# A minibinder against a YdeI/OmpD-associated bacterial protein, one mutant after another

The most distinctive residue of this site is a tryptophan on a helix of the target, a large aromatic surface with valine and glutamate beside it. Around that helix lie strands with small and greasy side chains, and a scatter of lysines and arginines. The target is the bacterial protein annotated as Bacteriocin-protection, YdeI or OmpD-Associated, and the binder is a 64-residue minibinder. Every structure and every binding result described here is computed; none has been measured.

Target sequence: MSKKVTFDAVIIQHGNMNAGYVKFPYDVQELYGVKGQVKVKALIDGKVTYRGSLAKMATPFHVLGITQAIRKELGKELGDTIHIVLEQDKEPREVILPQEVIALFSKHPKAKAFFDKLSYTDRKEYIVWITSAKREETKQNRLNLLIEKLENGRKLNDK

Starting binder sequence: DDDLDKLQAIVDNMTEDDLGNIAARIALIVFLQNFFNEPLDVDVDSDEAIRQLRSFQRSIFFGQ

The two are predicted to dock like this:
């Protein structure tokens, strides 16, 4: 059973950025049994549903990011107070593969098999590495390296 | 999910010098995408991206 909590919080500006967060007033380990980042879904001001994450940002407490898009939908600004009803979001988040990666994996089943065994984060890192390439030459080099690394059982951040 | 706990630990221990490494930059980007649950349009190879990520990291560890 998902433990639902309710609280009011002020939207705090994150550094000098147009990015906001709220402090989570409960202990996440006690509430959800998770030490680090936890996926949540929230109903804000009784009207806006938001799926985000609780994480520590070099703080002893967890925070929830409140994006500019969510603030616009709420009609709220940094410094405003919002009302939050929140519970753990147990729906898996999927890594969307670009078409060229799908095609490449069809030709390299060993690499695909290892990739499919990787965690969500490890798979996401590989895909972000591919999709962030702005030059076609760089993307092609990374696609070749992707197969080489995966066939050798390596994650992107392995030495 | 222990996977996100590991990502949190990587980001917590990350230094500004680590952001010279592309794998570290990508780990931080994935952390931020998960935190905000939205994509970031970042050129991980550009000097602008490195500066933006270092600025964000400073905000986490020195200003927050």
């Amino acid at each position: 059973m998902s433990k639902k909590v309710t609280f009011d919080a002020v939207i705090i500006q994150h550094g000098n950025m147009n990015a906001g967060y709220v402090k989570f007033p409960y202990d996440v380990q006690e509430l959800y049994g998770v030490k680090g980042q936890v996926k949540v879904k929230a109903l804000i001001d009784g009207k806006v549903t938001y799926r985000g994450s609780l994480a520590k940002m070099a703080t002893p407490f967890h925070v929830l990011g409140i994006t500019q898009a969510i603030r616009k939908e709420l009609g709220k600004e940094l410094g405003d107070t919002i009302h939050i009803v929140l519970e753990q979001d147990k729906e898996p988040r999927e890594v969307i593969l670009p078409q060229e990666v799908i095609a490449l994996f069809s030709k390299h089943p060993k690499a695909k098999a290892f990739f499919d065994k990787l965690s969500y984060t490890d798979r996401k890192e590989y895909i972000v590495w591919i999709t962030s390439a702005k030059r076609e030459e760089t993307k092609q080099n990374r696609l070749n390296l992707l197969i080489e690394k995966l066939e050798n059982g390596r994650k992107l951040n392995d030495k | 999910d222990d996977d996100l706990d590991k990502l949190q630990a990587i980001v917590d221990n990350m230094t500004e010098d680590d952001l010279g490494n592309i794998a570290a930059r990508i780990a931080l980007i994935v952390f931020l995408q998960n935190f905000f649950n939205e994509p970031l349009d970042v050129d991980v190879d550009s000097d602008e991206a490195i500066r933006q990520l270092r600025s964000f990291q400073r905000s986490i560890f020195f200003g927050q």

The tryptophan is the target's Trp129. In the starting model, binder helix 3 does much of the work: Ile26 sits against Trp129, while Phe35 and Phe36 cover the strands near Ala55 and Gly65. Helix 1 reaches Thr121 and Lys56, the loop after helix 3 places aspartates near Lys134 and Arg142, and helix 4 rests on Met17 and Met57. Each mutant below is built on the best design so far, called the parent.

## p.Gln8Arg with p.Asp43Gly

Gln8, on binder helix 1, packs on the target's Lys56 and its side chain hydrogen-bonds to that residue's backbone. Asp43, in the loop, packs on Lys134. For the binder carrying p.Gln8Arg and p.Asp43Gly, the association with the target is predicted to be strongly disfavored relative to the parent, which stays in place. The model offers no reliable pose, so there are no new contacts to read. A plausible reason is that Arg8 brings positive charge up to Lys56.

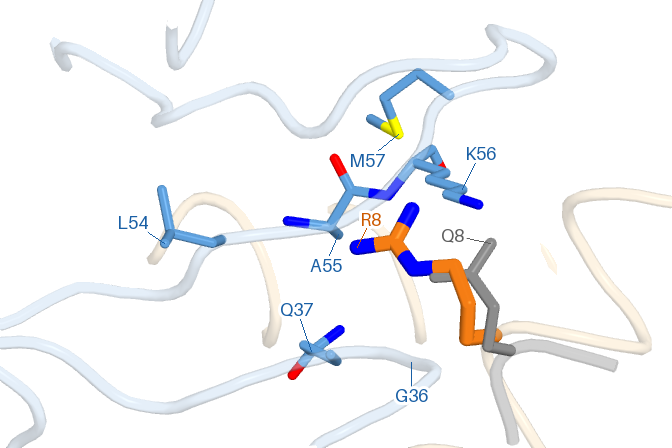
Close-up of p.Gln8Arg laid onto the earlier design's pose, with the old side chain gray, the new one orange and target residues including Gln37, Lys56 and Met57 blue. Only one of the repeated predictions is pictured each time, with dashes for its possible hydrogen bonds; the text follows the consensus of the predictions, so the two can differ.

## p.Ile26Glu with p.Phe56Leu

Ile26, on helix 3, packs on the target's Glu125, Val128, Trp129 and Leu156. Phe56, on helix 4, packs on Met17 and Met57. When you put p.Ile26Glu and p.Phe56Leu into the binder, predicted affinity for the target falls a long way, and the parent is kept. The placement is too uncertain to assign contacts to either new residue. Probably glutamate's charge is poorly suited to a greasy patch that already has Glu125 at its edge.

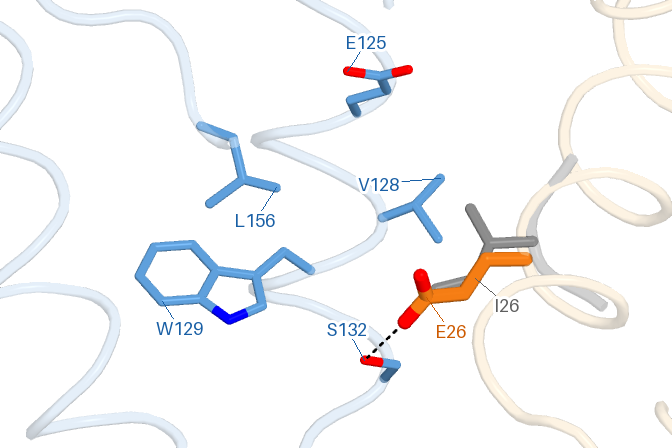
Close-up of p.Ile26Glu with the target's Glu125, Val128, Trp129, Ser132 and Leu156.

## p.Ile22Leu, p.Asn34Asp and p.Ala49Ser

Asn34, on helix 3, makes backbone hydrogen bonds to the target's Ser53 and Arg93, and also hydrogen-bonds to and packs on Tyr120. Ile22 has only marginal contact with Trp129 and Arg142, and Ala49 on helix 4 has no steady contact. In the triple mutant, the binder's predicted hold on the target is stronger, so all three mutations carry forward. Asp34 keeps the earlier contacts and adds salt bridges with Lys39 and Arg93. Leu22 and Ser49 change nothing visible at the interface, while Gln33 loses its hydrogen bond to Lys124. The likeliest contributor is the new negative charge among basic residues, though the three mutations were not separated.

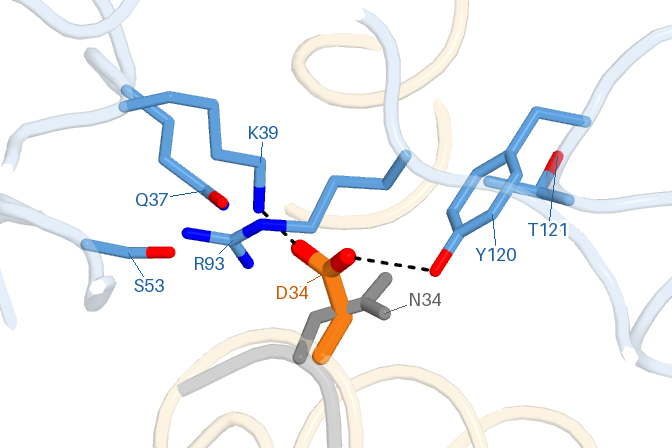
Close-up of p.Asn34Asp with the target's Gln37, Lys39, Ser53, Arg93, Tyr120 and Thr121.

## p.Ile26Trp with p.Ser59Asn

Ile26 still covers Glu125, Val128, Trp129 and Leu156 of the target; Ser59, on helix 4, only grazes His14 and Gly15. Computationally, the binder carrying p.Ile26Trp and p.Ser59Asn is predicted to bind far less favorably than the parent, which remains. No dependable pose emerges. Tryptophan is greasy like isoleucine but much larger, so a lack of room beside Trp129 may be the difficulty.

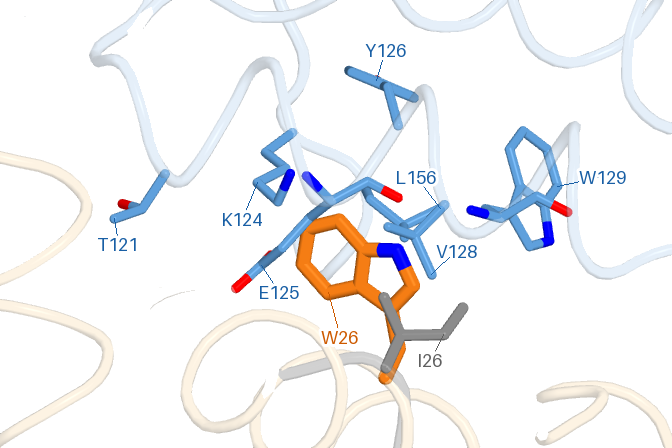
Close-up of p.Ile26Trp laid onto the earlier design's pose, with target residues including Glu125, Val128, Trp129 and Leu156.

## p.Phe36Leu with p.Glu38Asp

Phe36, near the end of helix 3, packs on the target's Gly65 and Thr67 and makes a backbone hydrogen bond to Tyr50. Glu38, in the following loop, hydrogen-bonds to and packs on Thr67. Here p.Phe36Leu and p.Glu38Asp are examined together. Binding to the target is predicted to be diminished by them, and the parent stands. Leu36 has only slight contact with Tyr50 and Thr67, and Asp38 has no steady contact, although Ser59 gains a side-chain hydrogen bond to the backbone of His14. Both new side chains are smaller than the old ones, which probably explains the lost contact.

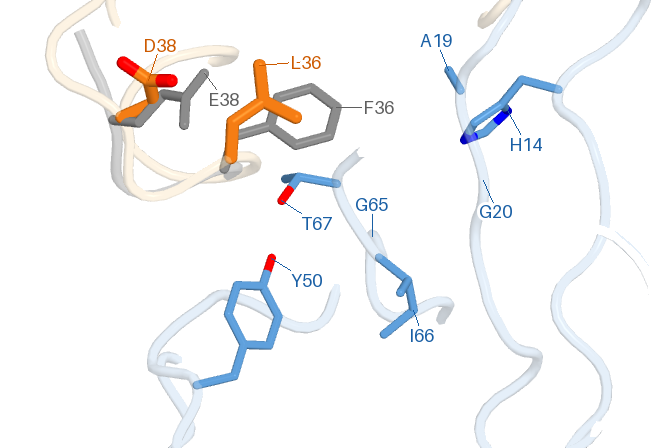
Close-up of p.Phe36Leu and p.Glu38Asp with target residues including His14, Tyr50, Gly65 and Thr67.

## p.Gln33Glu with p.Pro39Glu

Gln33, on helix 3, packs on the target's Lys124. Pro39, in the loop, has no steady target contact. Taken together, p.Gln33Glu and p.Pro39Glu may well let the binder hold the target more tightly than the parent, by the model's prediction, and both are carried forward. Glu33 keeps its packing and adds a salt bridge with Lys124, while Glu39 still touches nothing steadily. Elsewhere, Val44 gains a backbone-to-backbone hydrogen bond with Ser132, and Asp3 loses its packing on Ser119. A negative charge facing Lys124 is the natural explanation, but the pair was tested only as a pair.

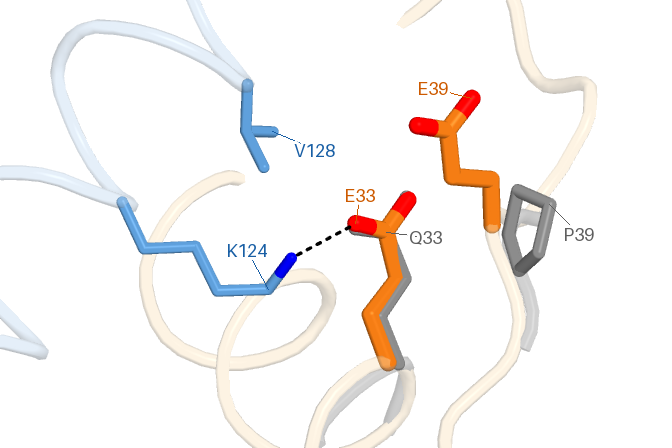
Close-up of p.Gln33Glu and p.Pro39Glu with the target's Lys124 and Val128.

## p.Glu33Gln with p.Asp34Asn

These mutations return two helix 3 positions to their starting residues. In the parent, Glu33 packs on and forms a salt bridge with the target's Lys124; Asp34 forms a salt bridge with Arg93 and both packs on and hydrogen-bonds to Tyr120. For the binder carrying p.Glu33Gln and p.Asp34Asn, the association with the target is predicted to be strongly disfavored relative to the parent, so Glu33 and Asp34 stay. Gln33 now has only slight contact with Lys124 and Val128. Asn34 keeps a backbone hydrogen bond to Ser53 and a hydrogen bond to Tyr120, but no salt bridge. Glu38 also loses its hydrogen bond to Thr67. Removing two negative charges that face basic residues is the probable cause.

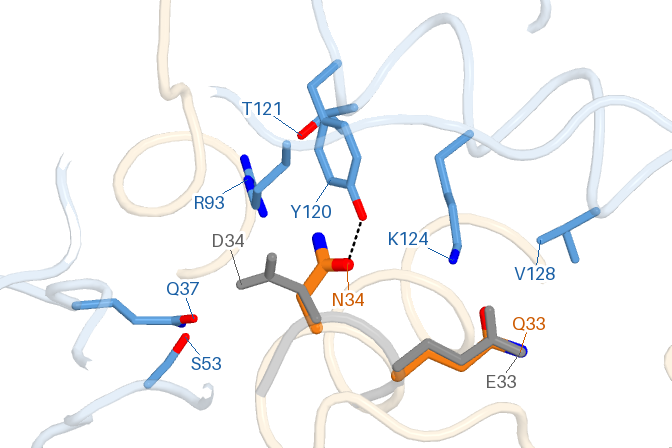
Close-up of p.Asp34Asn and p.Glu33Gln with target residues including Ser53, Arg93, Tyr120 and Lys124.

## p.Phe36Met with p.Glu38Lys

Phe36 packs on the target's Gly65 and Thr67, with its backbone hydrogen-bonded to Tyr50, and Glu38 both packs on and hydrogen-bonds to Thr67. When you put p.Phe36Met and p.Glu38Lys into the binder, predicted affinity for the target falls sharply, and the parent is unchanged. The model cannot place this mutant with confidence. Methionine is greasy but lacks the flat aromatic ring of phenylalanine, which may be part of the loss; the lysine may matter as well.

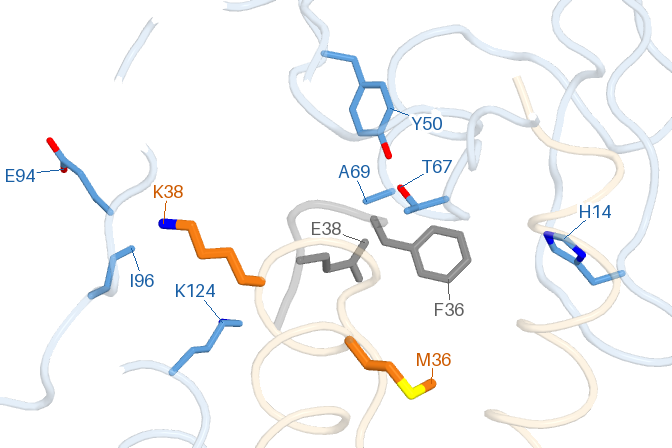
Close-up of p.Phe36Met and p.Glu38Lys laid onto the earlier design's pose, with target residues including His14, Tyr50, Thr67 and Lys124.

## p.Asp34Ile, p.Phe35Met and p.Asn37Leu

Asp34 has its salt bridge with the target's Arg93 and its contacts with Tyr120. Phe35 packs across Ser53, Ala55, Met57, Val63, Leu64 and Gly65, and shares a backbone-to-backbone hydrogen bond with Ser53. Asn37 packs on Arg51, and its side chain hydrogen-bonds to that residue's backbone. In the triple mutant, the binder's predicted hold on the target is much weaker, and the parent is retained. No trustworthy interface remains to describe. Isoleucine cannot supply the charge that pairs with Arg93, a likely part of the cost, though the mutations cannot be told apart.

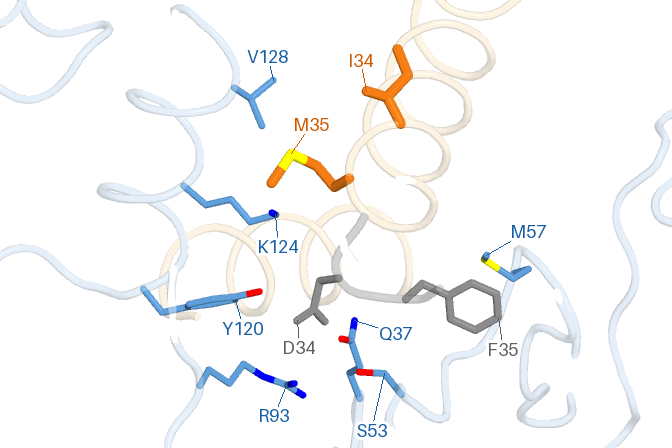
Close-up of p.Phe35Met and p.Asp34Ile laid onto the earlier design's pose, with target residues including Ser53, Met57, Arg93 and Tyr120.

## p.Leu4Trp, p.Asp41Met and p.Asp45Met

Leu4, on helix 1, packs on the target's Tyr120. In the loop, Asp41 forms a salt bridge with Lys134 and Asp45 forms one with Arg142. Computationally, the binder carrying these three mutations is predicted to bind far less favorably than the parent, which is kept. Its pose is too unsure to yield contacts. The two methionines are neutral, so losing both loop charges is a reasonable suspect; the part played by Trp4 is unknown.

## p.Phe36Val with p.Asp45Trp

Phe36 again covers the target's Gly65 and Thr67 and bonds through its backbone to Tyr50, while Asp45 pairs with Arg142. Here p.Phe36Val and p.Asp45Trp are examined. Binding to the target is predicted to be greatly diminished by them, so the parent holds its place. The model finds no convincing arrangement for either new side chain. Tryptophan cannot replace the negative charge opposite Arg142, which may explain some of the loss.

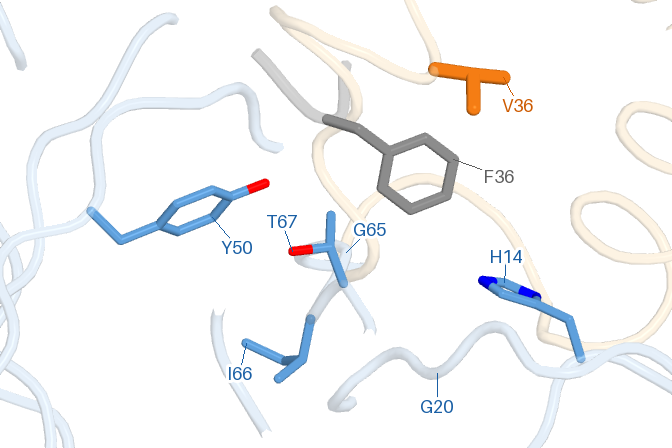
Close-up of p.Phe36Val laid onto the earlier design's pose, with target residues including His14, Tyr50, Gly65 and Thr67.

## p.Asp3Asn with p.Ala27Glu

Asp3, on helix 1, hydrogen-bonds through its side chain to the target's Ser119 and Thr121 and to the backbone of Tyr120 and Thr121, and it packs on Thr121. Ala27, on helix 3, lies lightly against Glu125. Taken together, p.Asp3Asn and p.Ala27Glu may well make the binder hold the target much less tightly than the parent, by prediction, and neither is adopted. Contacts cannot be assigned. Glu27 would put like charge beside Glu125, a plausible source of trouble.

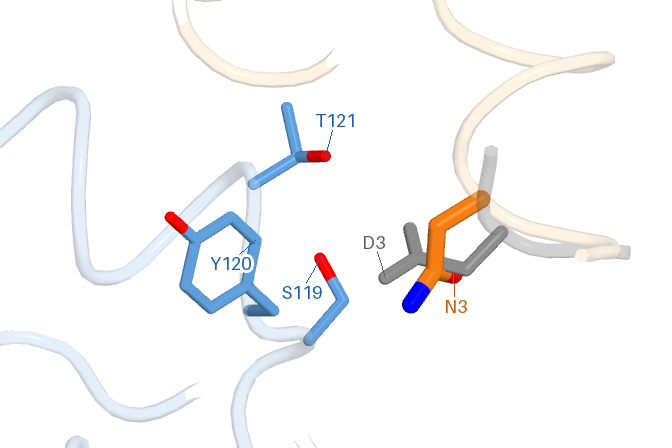
Close-up of p.Asp3Asn with the target's Ser119, Tyr120 and Thr121.

## p.Gln8Asp with p.Ile60Leu

Gln8 has its side-chain hydrogen bond to the backbone of the target's Lys56, and Ile60, on helix 4, packs on Met57. For the binder carrying p.Gln8Asp and p.Ile60Leu, the association with the target is predicted to be about on par with the parent, which keeps Gln8 and Ile60. Asp8 hydrogen-bonds to Gln37 instead, and Leu60 packs on Tyr21. Binder Phe56 gains Ala19 and Phe61 exchanges Ala58 for Ala55, while Phe35 loses Met57 as Asp12 reaches it. Contacts are traded rather than simply lost, which fits the near tie.

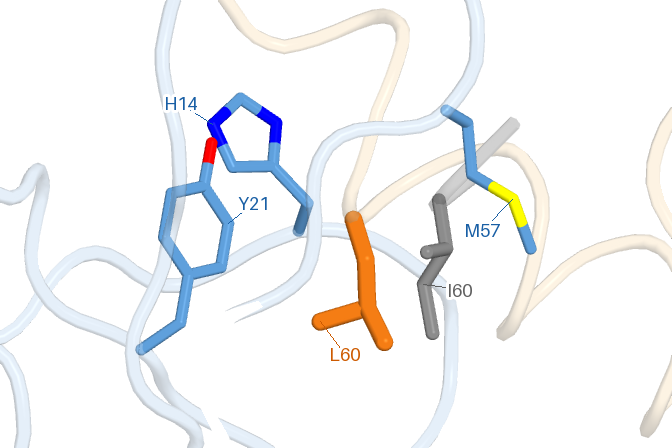
Close-up of p.Ile60Leu with the target's His14, Tyr21 and Met57.

## p.Asp41Asn with p.Phe61Ile

Asp41 forms its salt bridge with the target's Lys134, and Phe61, on helix 4, packs on Met57 and Ala58. When you put p.Asp41Asn and p.Phe61Ile into the binder, predicted affinity for the target falls markedly, and the parent remains. The mutant has no pose worth interpreting. Asparagine is close to aspartate in size but neutral, so the lost pairing with Lys134 probably contributes, alongside whatever the smaller Ile61 costs.

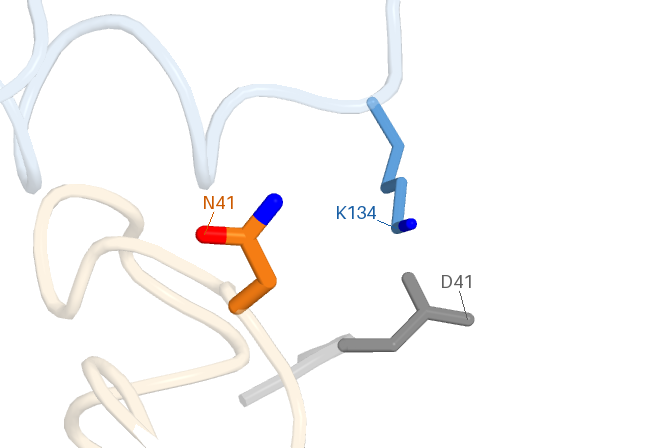
Close-up of p.Asp41Asn laid onto the earlier design's pose, with the target's Lys134.

## p.Val30Gln, p.Phe36Leu and p.Asp45Ile

Val30, on helix 3, packs on the target's Lys124, Glu125 and Val128. Phe36 covers Gly65 and Thr67 and bonds to Tyr50, and Asp45 pairs with Arg142. In the triple mutant, the binder's predicted hold on the target is far weaker, and the parent carries on. Where the new side chains would settle is unclear. Ile45 leaves Arg142 without its charged partner, one likely cost among three changes that cannot be separated.

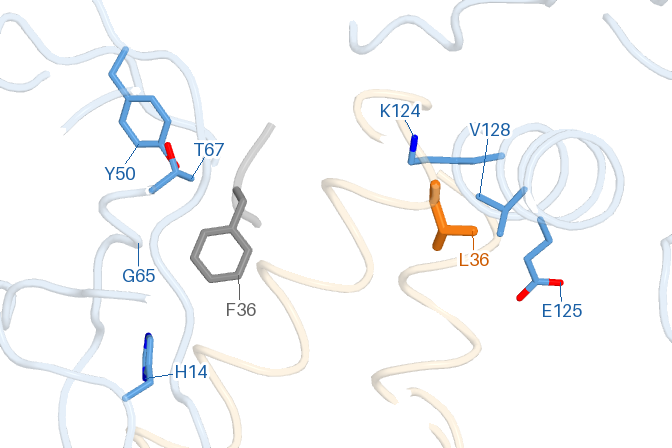
Close-up of p.Phe36Leu laid onto the earlier design's pose, with target residues including Tyr50, Gly65, Thr67 and Val128.

## p.Phe36Gln, p.Asp43Leu and p.Gln64Lys

Phe36 has its usual contacts with the target's Tyr50, Gly65 and Thr67. Asp43 packs on Lys134, and Gln64, in the C-terminal loop, only brushes Ala58. Computationally, the binder carrying these three mutations is predicted to bind much less favorably than the parent, and none is kept. Once more there is no credible pose. Glutamine is polar and has no aromatic ring, so it is probably a poor substitute for Phe36.

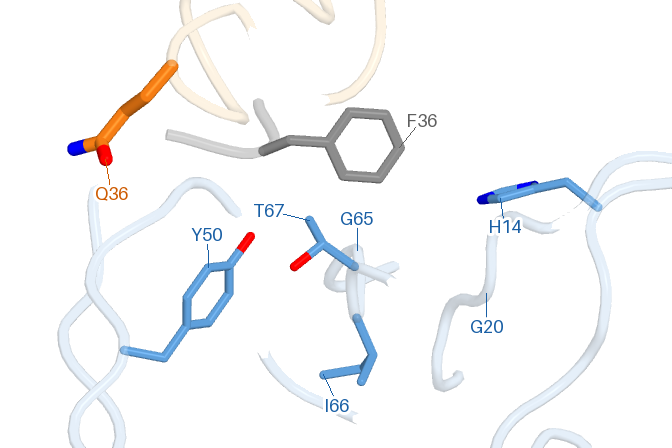
Close-up of p.Phe36Gln laid onto the earlier design's pose, with target residues including His14, Tyr50, Gly65 and Thr67.

## p.Phe35Met with p.Gln64Leu

Phe35 packs on the target's Ser53, Ala55, Met57, Val63, Leu64 and Gly65 and shares a backbone hydrogen bond with Ser53; Gln64 barely reaches Ala58. Here p.Phe35Met and p.Gln64Leu are examined. Binding to the target is predicted to be diminished by them, and the parent stays. Met35 keeps only Ala55, Met57 and Val63. Leu64 gains packing on the target's Tyr21, Met57, Thr59 and Phe61, yet binder Phe36 and Glu38 lose their hydrogen bonds to Tyr50 and Thr67. The slimmer, non-aromatic methionine probably covers the strands less well, and the new leucine contacts do not make up for it.

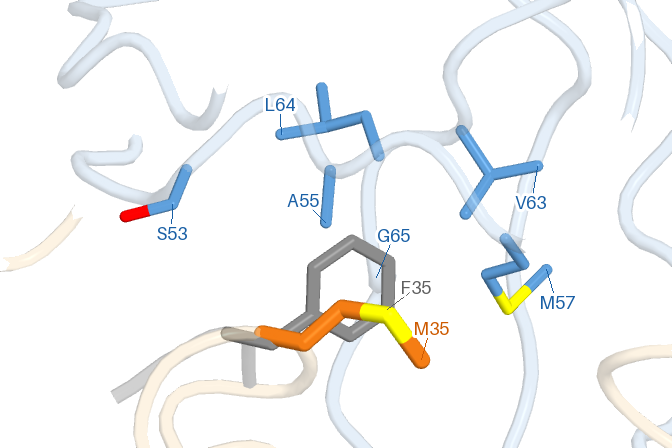
Close-up of p.Phe35Met with the target's Ser53, Ala55, Met57, Val63, Leu64 and Gly65.

## p.Leu4Arg with p.Phe56Trp

Leu4 packs on the target's Tyr120, and Phe56 packs on Met17. Taken together, p.Leu4Arg and p.Phe56Trp may well make the binder hold the target less tightly than the parent, according to the prediction, so the parent is kept. Arg4 turns to Gln37, packing on it and hydrogen-bonding to its backbone, and Trp56 still packs on Met17. Phe36 gains His14 and Ala19 but loses Gly65 and its bond to Tyr50, and Glu38 loses its bond to Thr67. Arginine adds positive charge to a region that already holds Lys39 and Arg93, a possible reason for the loss.

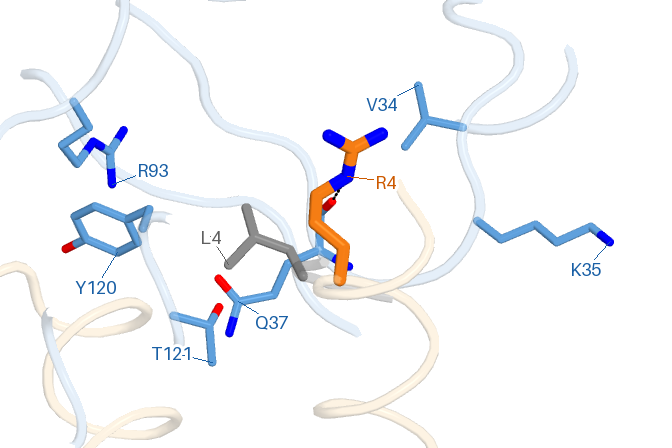
Close-up of p.Leu4Arg with target residues including Lys35, Gln37, Arg93 and Tyr120.

## p.Gly20Ser with p.Gln57His

Gly20, on helix 2, and Gln57, on helix 4, have no steady contact with the target. For the binder carrying p.Gly20Ser and p.Gln57His, the association with the target is predicted to be favored over the parent, and both mutations are accepted. Ser20 and His57 still touch nothing steadily. Around them, Phe36 and Phe56 gain packing on Ala19 and Ile60 gains Tyr21, while Asp3 loses its hydrogen bonds to Ser119 and to the backbone of Tyr120 and Thr121. These shifts run in both directions and do not explain the gain.

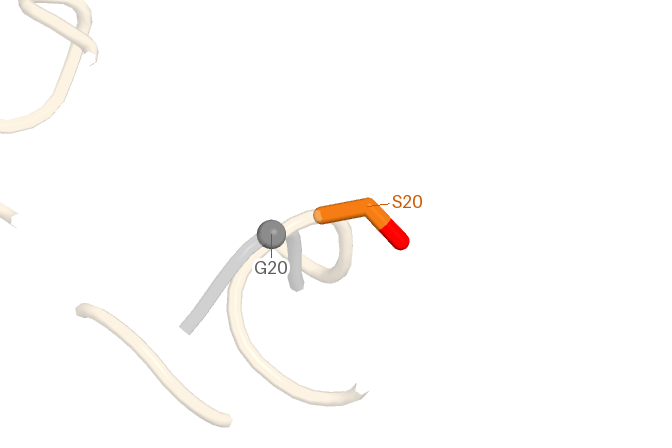
Close-up of p.Gly20Ser, with no target residue close enough to be drawn.

## The best design

The overall best is this last mutant. It carries p.Gly20Ser, p.Ile22Leu, p.Gln33Glu, p.Asn34Asp, p.Pro39Glu, p.Ala49Ser and p.Gln57His, and is predicted to bind far better than the starting design.

Final binder sequence: DDDLDKLQAIVDNMTEDDLSNLAARIALIVFLEDFFNEELDVDVDSDESIRQLRSFHRSIFFGQ

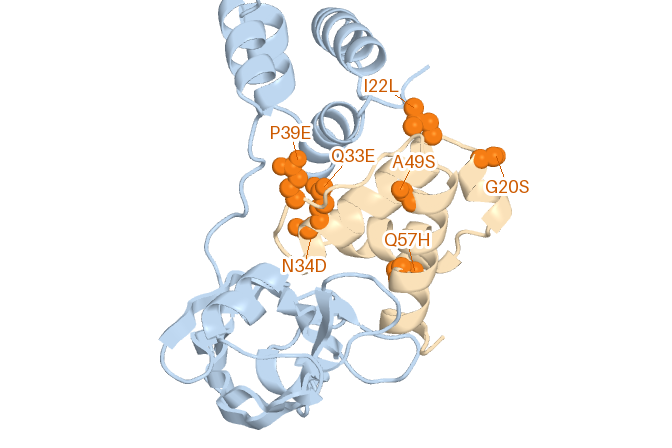
The whole final complex, with the target pale blue, the binder pale orange and the side chains that differ from the start as orange spheres.

## What this target wants from a binder

The predictions favor a helix 3 that is greasy where it meets Val128, Trp129 and the strands, and acidic where it meets lysine and arginine. At position 26, isoleucine is preferred: glutamate and tryptophan both accompany large predicted losses, which suggests a greasy side chain of moderate size. At 35 and 36, phenylalanine is the safest choice. Methionine at 35, and leucine, methionine, valine or glutamine at 36, all appear in weaker mutants, though always with other mutations.

Acidic residues suit positions 33 and 34, opposite Lys124 and Arg93. Both arrive in improved mutants, and removing both together goes with a large predicted loss. In the loop, the predictions favor keeping Asp41 near Lys134 and Asp45 near Arg142, since every neutral replacement tried there falls in a much weaker mutant. Glu38 also looks worth keeping for Thr67, with the same caution about paired changes.

Other positions are less clear. Leucine at 4 fares better than tryptophan or arginine, and phenylalanine at 56 better than leucine or tryptophan, but never in isolation. Position 8 seems to tolerate aspartate, at least alongside Leu60, whereas arginine there accompanies a steep loss. Asp3 is ambiguous: its asparagine mutant does badly, yet the best design has lost most of Asp3's contacts.

What to avoid, then, is charge against the Trp129 patch, extra positive charge near the target's lysines and arginines, and trimming the two phenylalanines that cover the strands. Residues that never touch the target, such as those at 20 and 57, can still accompany a predicted gain, and here the contacts do not say why.